The target is HT051_01075, a bacterial protein of the UPF0235 family. The site spans a helix running from P78 to A90 and the neighbouring strands, which include L2, A3, A18 to L20, E24 to L27 and Q71, with M1 and E23 in loops. It mixes hydrophobic side chains with several glutamates.

Target sequence, possibly one domain of the protein: MLAVRLTPKSSRDGVDGAELHGEETYLKARVRALPSEGAANKALEKLIAKWLRVPGSSVSVAQGGKSRLKQVKIDGDPEELASKIEALLAS

Starting nanobody (VHH): EVQLVESGGGVVQPGGSLRLSCVASRINSPVLFMAWYRQTPGNQRDWLATIDIDGSAKYADSVKGRFTVSRDNAKNTVYLQMNSLRPEDTALYYCRDALLQYWGQGTLVTVSS

Co-folded model of the target and the binder:
Amino acid sequence: MLAVRLTPKSSRDGVDGAELHGEETYLKARVRALPSEGAANKALEKLIAKWLRVPGSSVSVAQGGKSRLKQVKIDGDPEELASKIEALLAS
Amino acid sequence: EVQLVESGGGVVQPGGSLRLSCVASRINSPVLFMAWYRQTPGNQRDWLATIDIDGSAKYADSVKGRFTVSRDNAKNTVYLQMNSLRPEDTALYYCRDALLQYWGQGTLVTVSS
């Protein structure tokens, strides 16, 4: 599970890095999609899949459907996914 | 698989100190955000502190001033220094990769005379 704070109706799609805010830690992401619950969630799934170079079917919003703070499930090898995410955020 | 392993738990007297360790294994990159939680029987896990890769940390009000988190990135290890321990600090202590949300197995701390 990956915690993501989503900003919909943005000028671009992108991952802006990770943030420690209060007791929460999350990936910051933005999408052009409107904030309607289905459209923004699907756009986030596509963005994360593209960012990690994994199949779109392996990424799903598991929790937080209407909330700006989403729980995103990513199928695959946990060690490989962890290494990809950490490398992308460190660069 | 990614593993987080806590150690350093034990029995201490009230007012005592204890240092817990959390080692991340089976990954070569440092953990970007590591958090400490604790849990008493019948309750949810309570957040205590989170430390980022640069060593900057945030603390729950309940432990601020008594607990200090630090890290040694060469060892991929995060520490929790607990001072002025009280009986209510008795709990199972967990570390967690806060971003990827992996949990350790927990280490037991008992504060009792």

In the starting design, CDR1 lies along the helix and reaches the strands, while CDR3 contacts both. Mutations are always in the nanobody, and numbering is sequential along each chain. Nothing here was measured: every structure and outcome is a computed prediction.

## Mutant 1

Give me a call on R26V + S29V: keep, cut, or indifferent?

Prediction: Keep; binding improves.

In CDR1, V26 rests on target E79 as the arginine did, while V29 retains target E86 and adds A87. Binder I27 takes over a contact with E86 from binder L32. Valine may offer the helix a better nonpolar surface, though neither mutation is tested alone. Both enter the running best.

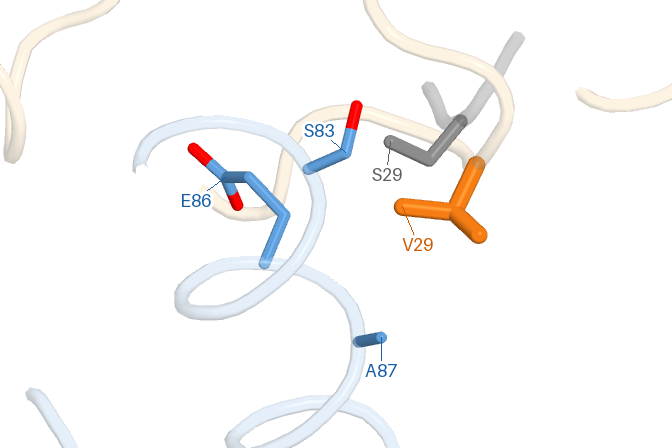
S29V beside target S83, E86 and A87, with the old side chain gray, the new one orange and target residues blue. Throughout, dashed lines are the polar contacts of just the one model drawn; the text counts only contacts that most of the models share.

## Mutant 2

Which direction does predicted binding move with F33Y + K58L?

Prediction: Nowhere; it stays about flat.

CDR1's Y33 covers the same target residues as phenylalanine (A18, E19, L20 and T25) and adds a hydrogen bond to the L20 backbone. In CDR2, leucine leans on target L20 just as lysine did. The extra bond brings no net gain, and the running best stands.

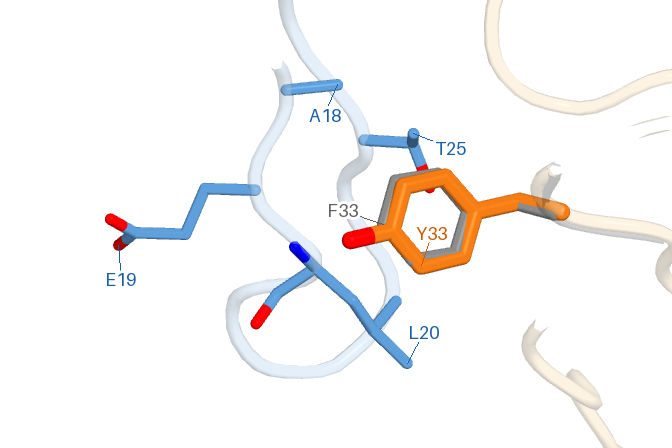
F33Y with target A18, E19, L20 and T25.

## Mutant 3

Does V31K + A98Q reduce binding to the target?

Prediction: Yes, it reduces it.

CDR3's Q98 stays against target T25 and gains a hydrogen bond to the E23 backbone. CDR1's K31, like the valine, only grazes target E86. Meanwhile binder I27 lets go of target A82 and E86, a loss that may outweigh the new bond. The pair is dropped.

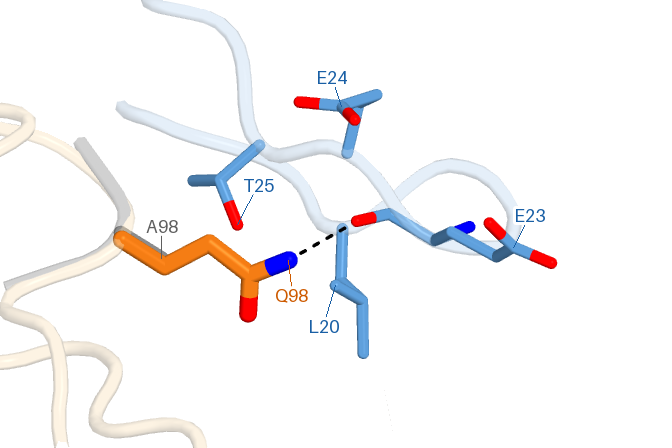
A98Q with target L20, E23, E24 and T25.

## Mutant 4

Before I order F33Y + A98Q, is it expected to hurt binding?

Prediction: No, it actually helps.

Q98 hydrogen bonds to target T25 and the E23 backbone and touches E24, polar partners that alanine cannot bond with through its side chain. Y33 narrows its footprint to target A18 and T25. The pose shifts: binder N28 and V29 replace E1, V2 and V26 at target E79, and binder P30 meets target A82.

Neither mutation helped with its earlier partner, so the benefit may depend on the combination. Both are carried forward.

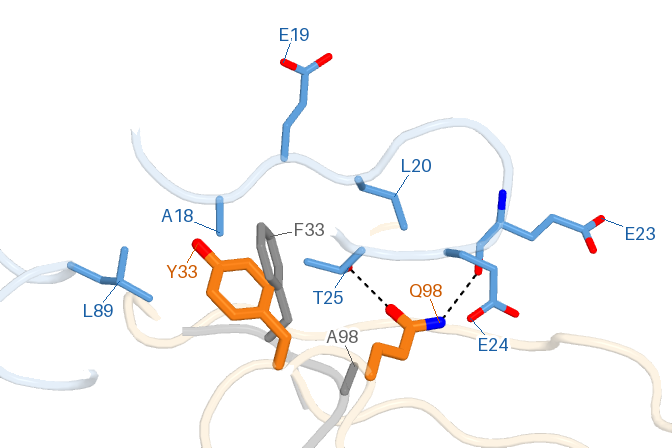
F33Y + A98Q with target A18 to L20, E23 to T25 and L89.

## Mutant 5

What's the call on I27P + D97E: keep, cut, or indifferent?

Prediction: Keep; binding strengthens.

Position 27 in CDR1 only brushes target E79, and position 97 in CDR3 has no lasting contact, before or after. The effect looks indirect, perhaps through loop shape: binder P30 gains target S83 and binder L100 gains target L2 and I85, although binder N28 and Q101 lose some packing. Both mutations join the running best.

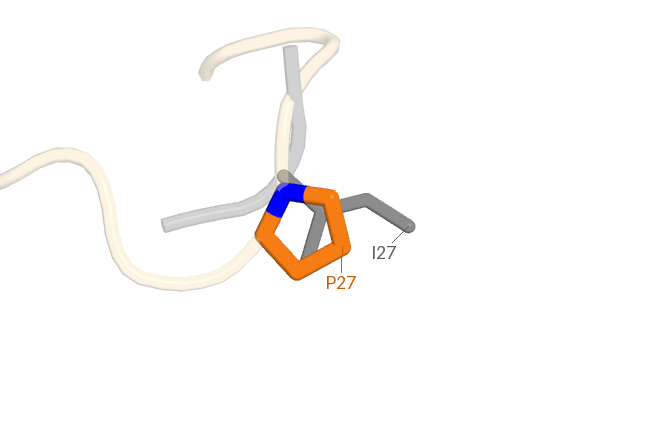
I27P, with no target residue near enough to draw.

## Mutant 6

Which way does modelled binding go with T50M + Q101T?

Prediction: Downward.

CDR2's T50 sits against target L20, whereas methionine only skims T25. In CDR3, the shorter T101 keeps the hydrogen bond to the target's M1 backbone but loses the one to Q71. Binder L99 also slips off target A18 and T25. Either mutation could be responsible, and neither is kept.

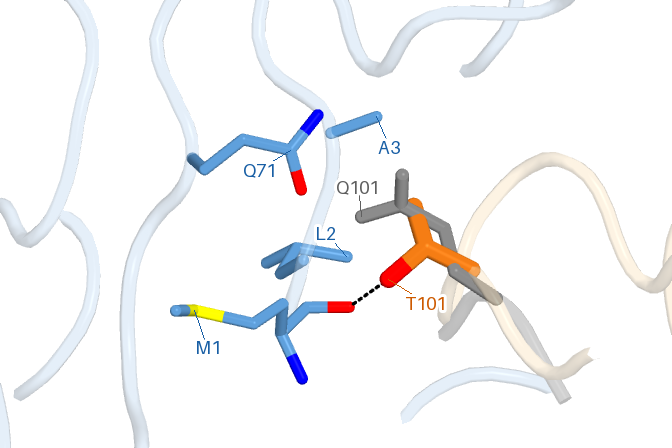
Q101T with target M1, L2, A3 and Q71.

## Mutant 7

Does P30D + Q98S weaken binding?

Prediction: Yes, severely.

The mutant has no reliable pose, so its contacts cannot be read. In the running best, P30 lies on target A82, S83 and E86, and Q98 bonds to target E23 and T25. Aspartate would put negative charge by an acidic helix, and serine has less reach than glutamine. The pair is discarded.

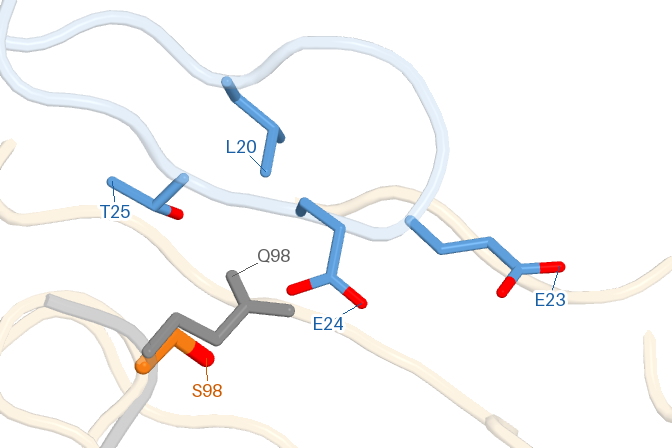
Q98S with target L20, E23, E24 and T25.

## Mutant 8

If P30I + L100I goes on the order sheet, should I expect binding to suffer?

Prediction: Yes, it suffers badly.

I30 holds only target E86, giving up proline's contacts with A82 and S83. CDR3's I100 keeps target A82 and I85 but loses L2, while binder L99 trades target T25 for L2. Both replacements are hydrophobic, so shape or loop geometry is the likelier problem. The running best is unchanged.

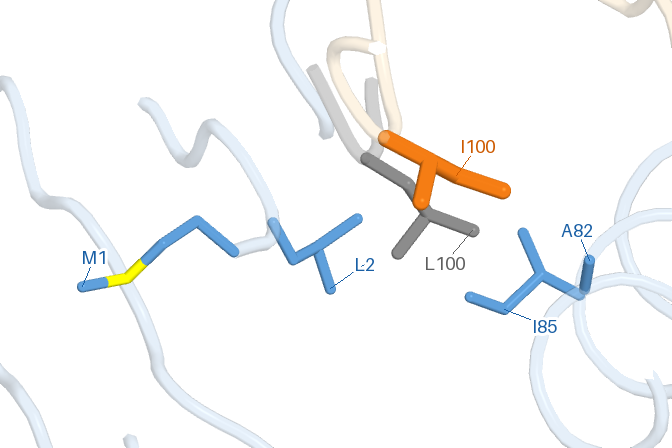
L100I with target M1, L2, A82 and I85.

## Mutant 9

Keep, cut, or indifferent on L32Y + Q101A?

Prediction: Cut; binding worsens sharply.

No trustworthy pose emerges. CDR1's L32 normally nestles against target I85 and E86, where tyrosine may be too bulky. Alanine also removes the amide of Q101, a residue that bonds to target Q71 and the M1 backbone. This mutant cannot separate the two effects.

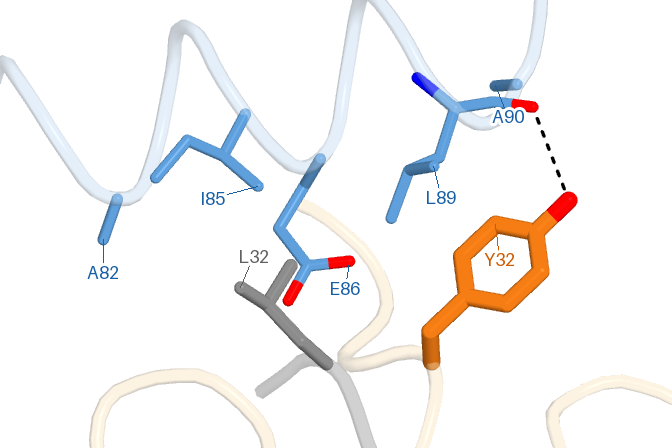
L32Y with target A82, I85, E86, L89 and A90.

## Mutant 10

Where does L32Y + L99G take predicted binding?

Prediction: Steeply downward.

Again the complex cannot be placed with confidence. CDR3's L99 normally covers target A18, T25, Y26 and L27 and makes a backbone hydrogen bond with A3. Glycine strips away that packing and may loosen the loop. L32Y is a suspect too, being shared with the previous mutant. Neither is kept.

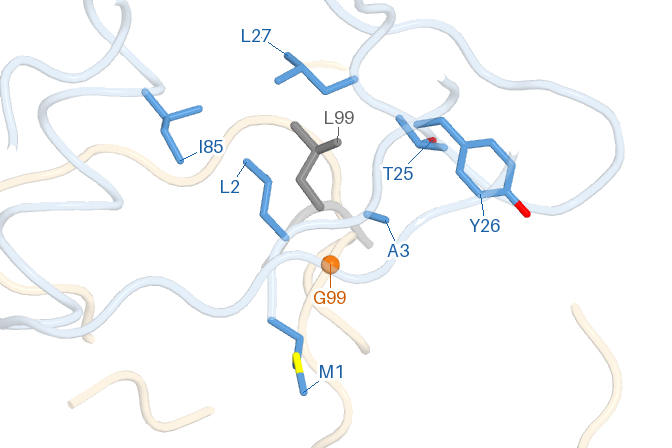
L99G, laid onto the earlier design's pose, with target M1 to A3, T25 to L27 and I85.

## Mutant 11

Does V31K + D54G reduce binding to the target?

Prediction: No, it increases it.

V31 had no stable contact, but K31 lies against target E86, whose charge it complements. CDR2's position 54 stays out of contact, though glycine removes a negative charge facing no partner on this glutamate-rich target. CDR1 resettles: P27 meets target E79, and N28 bonds to the E79 backbone and touches A82, as binder V29 and P30 lose helix contacts.

V31K only grazed E86 in mutant 3, so context seems to matter. Both mutations are carried forward.

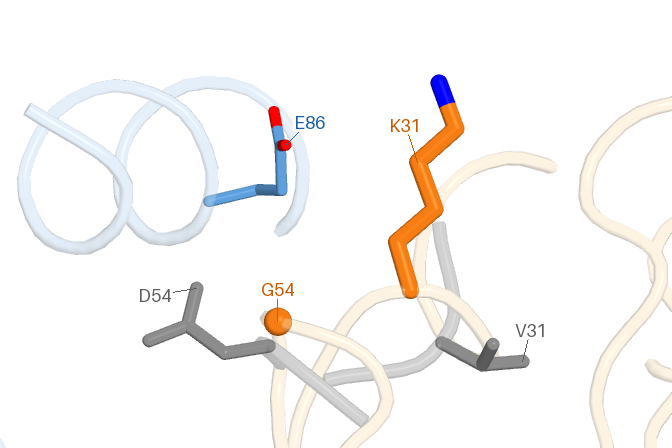
V31K + D54G with target E86.

## Mutant 12

Before I order N28K + L32I, is it likely to hurt binding?

Prediction: Yes, and by a lot.

N28 bonds to the target's E79 backbone and sits on A82 and S83; lysine merely brushes S83. I32 trades target A82 for L89, and binder P27 and K31 come off target E79 and E86. Added positive charge apparently cannot make up for a poorer fit along the helix. The pair is dropped.

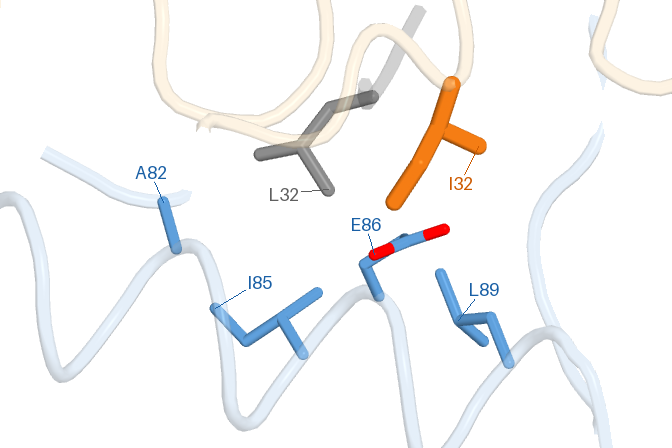
L32I with target A82, I85, E86 and L89.

## Mutant 13

Give me a call on K31R + Y33R: keep, cut, or indifferent?

Prediction: Cut; binding falls a long way.

R31 touches target E86 much as lysine did. R33 bonds to target T25 but abandons A18, where tyrosine both packed and bonded to the backbone. Binder N28 also loses target A82 and S83, and framework Y37 its bond to target E24. The missing ring is the more obvious suspect, but it is not tested alone.

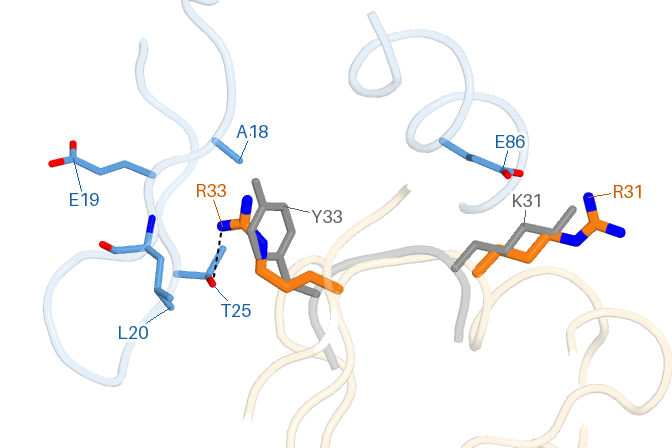
K31R + Y33R with target A18 to L20, T25 and E86.

## Mutant 14

Which direction does predicted binding move with N28S + Q98S?

Prediction: Neither; it stays roughly level.

S28 still hydrogen bonds to target E79 and touches A82 and S83. S98 remains on target T25 without glutamine's hydrogen bonds, and binder Y37 loses target E24. Q98S is tolerable here, which hints that P30D was the larger problem in mutant 7. The running best stays.

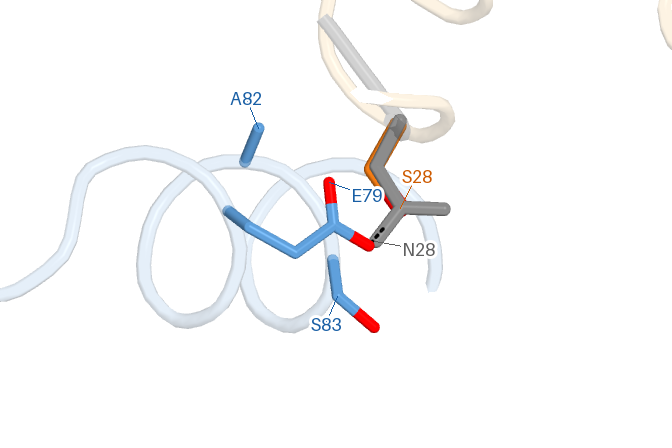
N28S with target E79, A82 and S83.

## Mutant 15

Does N28Y + Q98K weaken binding?

Prediction: Yes, it does.

Y28 lies across target E79, A82 and S83 without the hydrogen bond. K98 preserves glutamine's bonds and touches target E24, but forms no salt bridge. Binder L32, Y37 and T50 lose target A82, E24 and L20 respectively, suggesting that the longer side chains unsettle their surroundings. Neither is adopted.

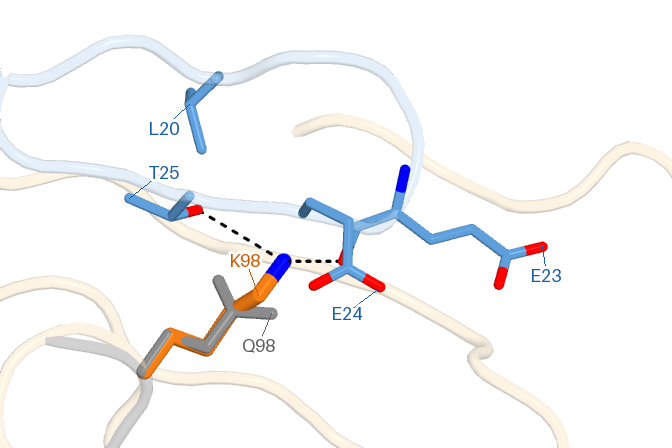
Q98K with target L20, E23, E24 and T25.

## Mutant 16

Should I expect L32F + Y33F to hurt binding if I order it?

Prediction: Yes, binding suffers heavily.

F32 swaps target A82 for L89, as isoleucine did. F33 keeps target A18 and T25 and adds E19 but, lacking a hydroxyl, loses the A18 backbone bond. Binder P27 and N28 lose their hold on target E79. Phenylalanine at 33 served in earlier designs, so suspicion leans toward position 32. The pair is discarded.

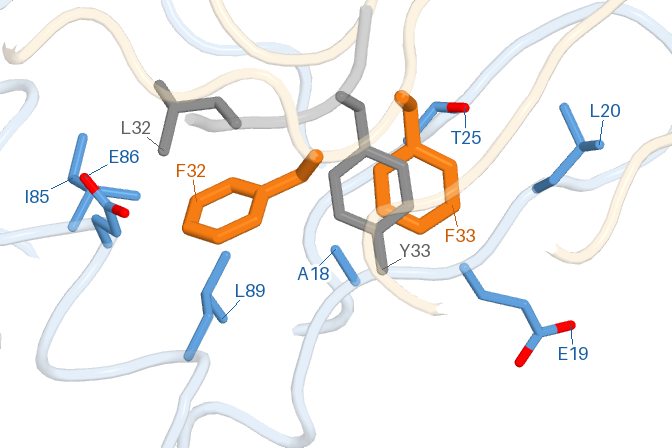
L32F + Y33F with target A18 to L20, T25, I85, E86 and L89.

## Mutant 17

What's the call on N28F + I53V: keep, cut, or indifferent?

Prediction: Indifferent; binding is about flat.

F28 replaces the hydrogen bond with packing on target E79, and keeps A82 and S83. CDR2's smaller V53 retains target L89 and A90 but loses E86. The bond at 28 therefore looks dispensable, and a ring there need not be harmful. The running best is retained.

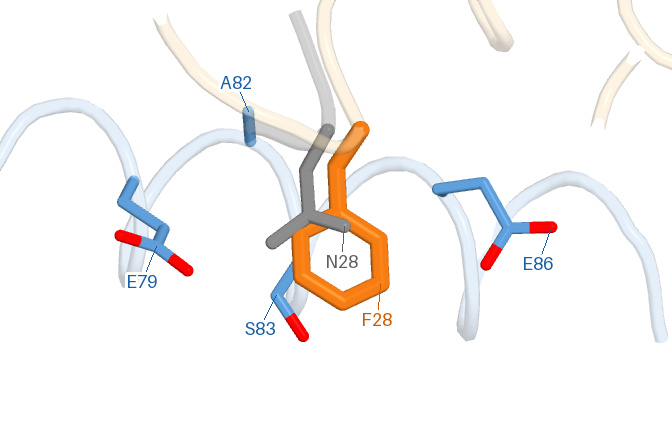
N28F with target E79, A82, S83 and E86.

## Mutant 18

Which way does modelled binding go with L99I + L100P?

Prediction: Far downward.

I99 gains target L2 and L89 but loses A18 and the backbone bond to A3. P100 keeps target A82 and I85 but loses L2, and binder N28 loses target E79 and A82. A new salt bridge from binder K31 to target E86 does not compensate. Proline and isoleucine may bend CDR3 away from its backbone pairing. Neither is kept.

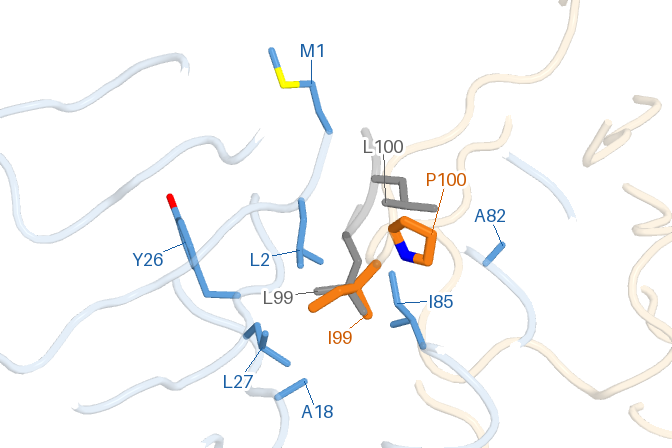
L99I + L100P with target M1, L2, A18, Y26, L27, A82 and I85.

## The final design

The overall best is mutant 11, carrying R26V, I27P, S29V, V31K, F33Y, D54G, D97E and A98Q. Its interface is modelled with confidence, and it is predicted to bind far better than the start.

Final sequence: EVQLVESGGGVVQPGGSLRLSCVASVPNVPKLYMAWYRQTPGNQRDWLATIDIGGSAKYADSVKGRFTVSRDNAKNTVYLQMNSLRPEDTALYYCREQLLQYWGQGTLVTVSS

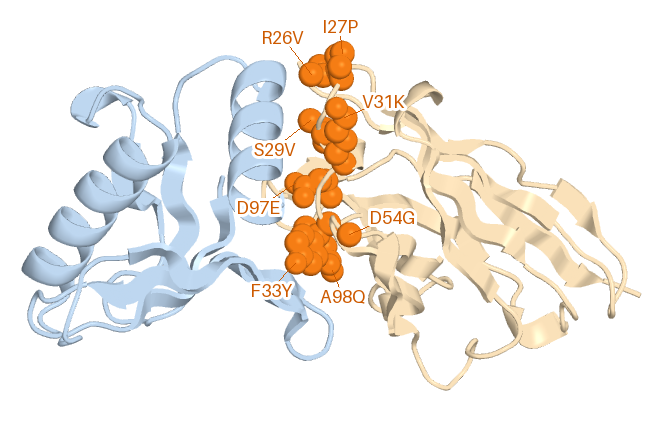
The final complex, with the target pale blue, the nanobody pale orange and side chains that differ from the start as orange spheres.

## What this target wants

The predictions favor a hydrophobic core of binder leucines: L32 on target A82, I85 and E86, L99 on target A18 and T25 to L27, and L100 on target L2, A82 and I85. Every mutant that replaces one fares much worse, even with isoleucine, though always alongside a second mutation.

Around that core, they favor an aromatic ring at binder 33, preferably tyrosine paired with Q98, to meet target A18, E23 and T25. Binder Q101 reaches target M1 and Q71, T50 rests on target L20, and K31 faces target E86. Binder Y37 and R96, both unmutated, engage target E24. Prolines at 27 and 30 may help shape CDR1, while 28, 53 and 58 tolerate some substitution.

The predictions argue against rings at 32, replacing P30, disturbing the backbone at 99 and 100, and adding positive charge at the cost of packing. An extra hydrogen bond or salt bridge appears to count for little when the surrounding fit is lost.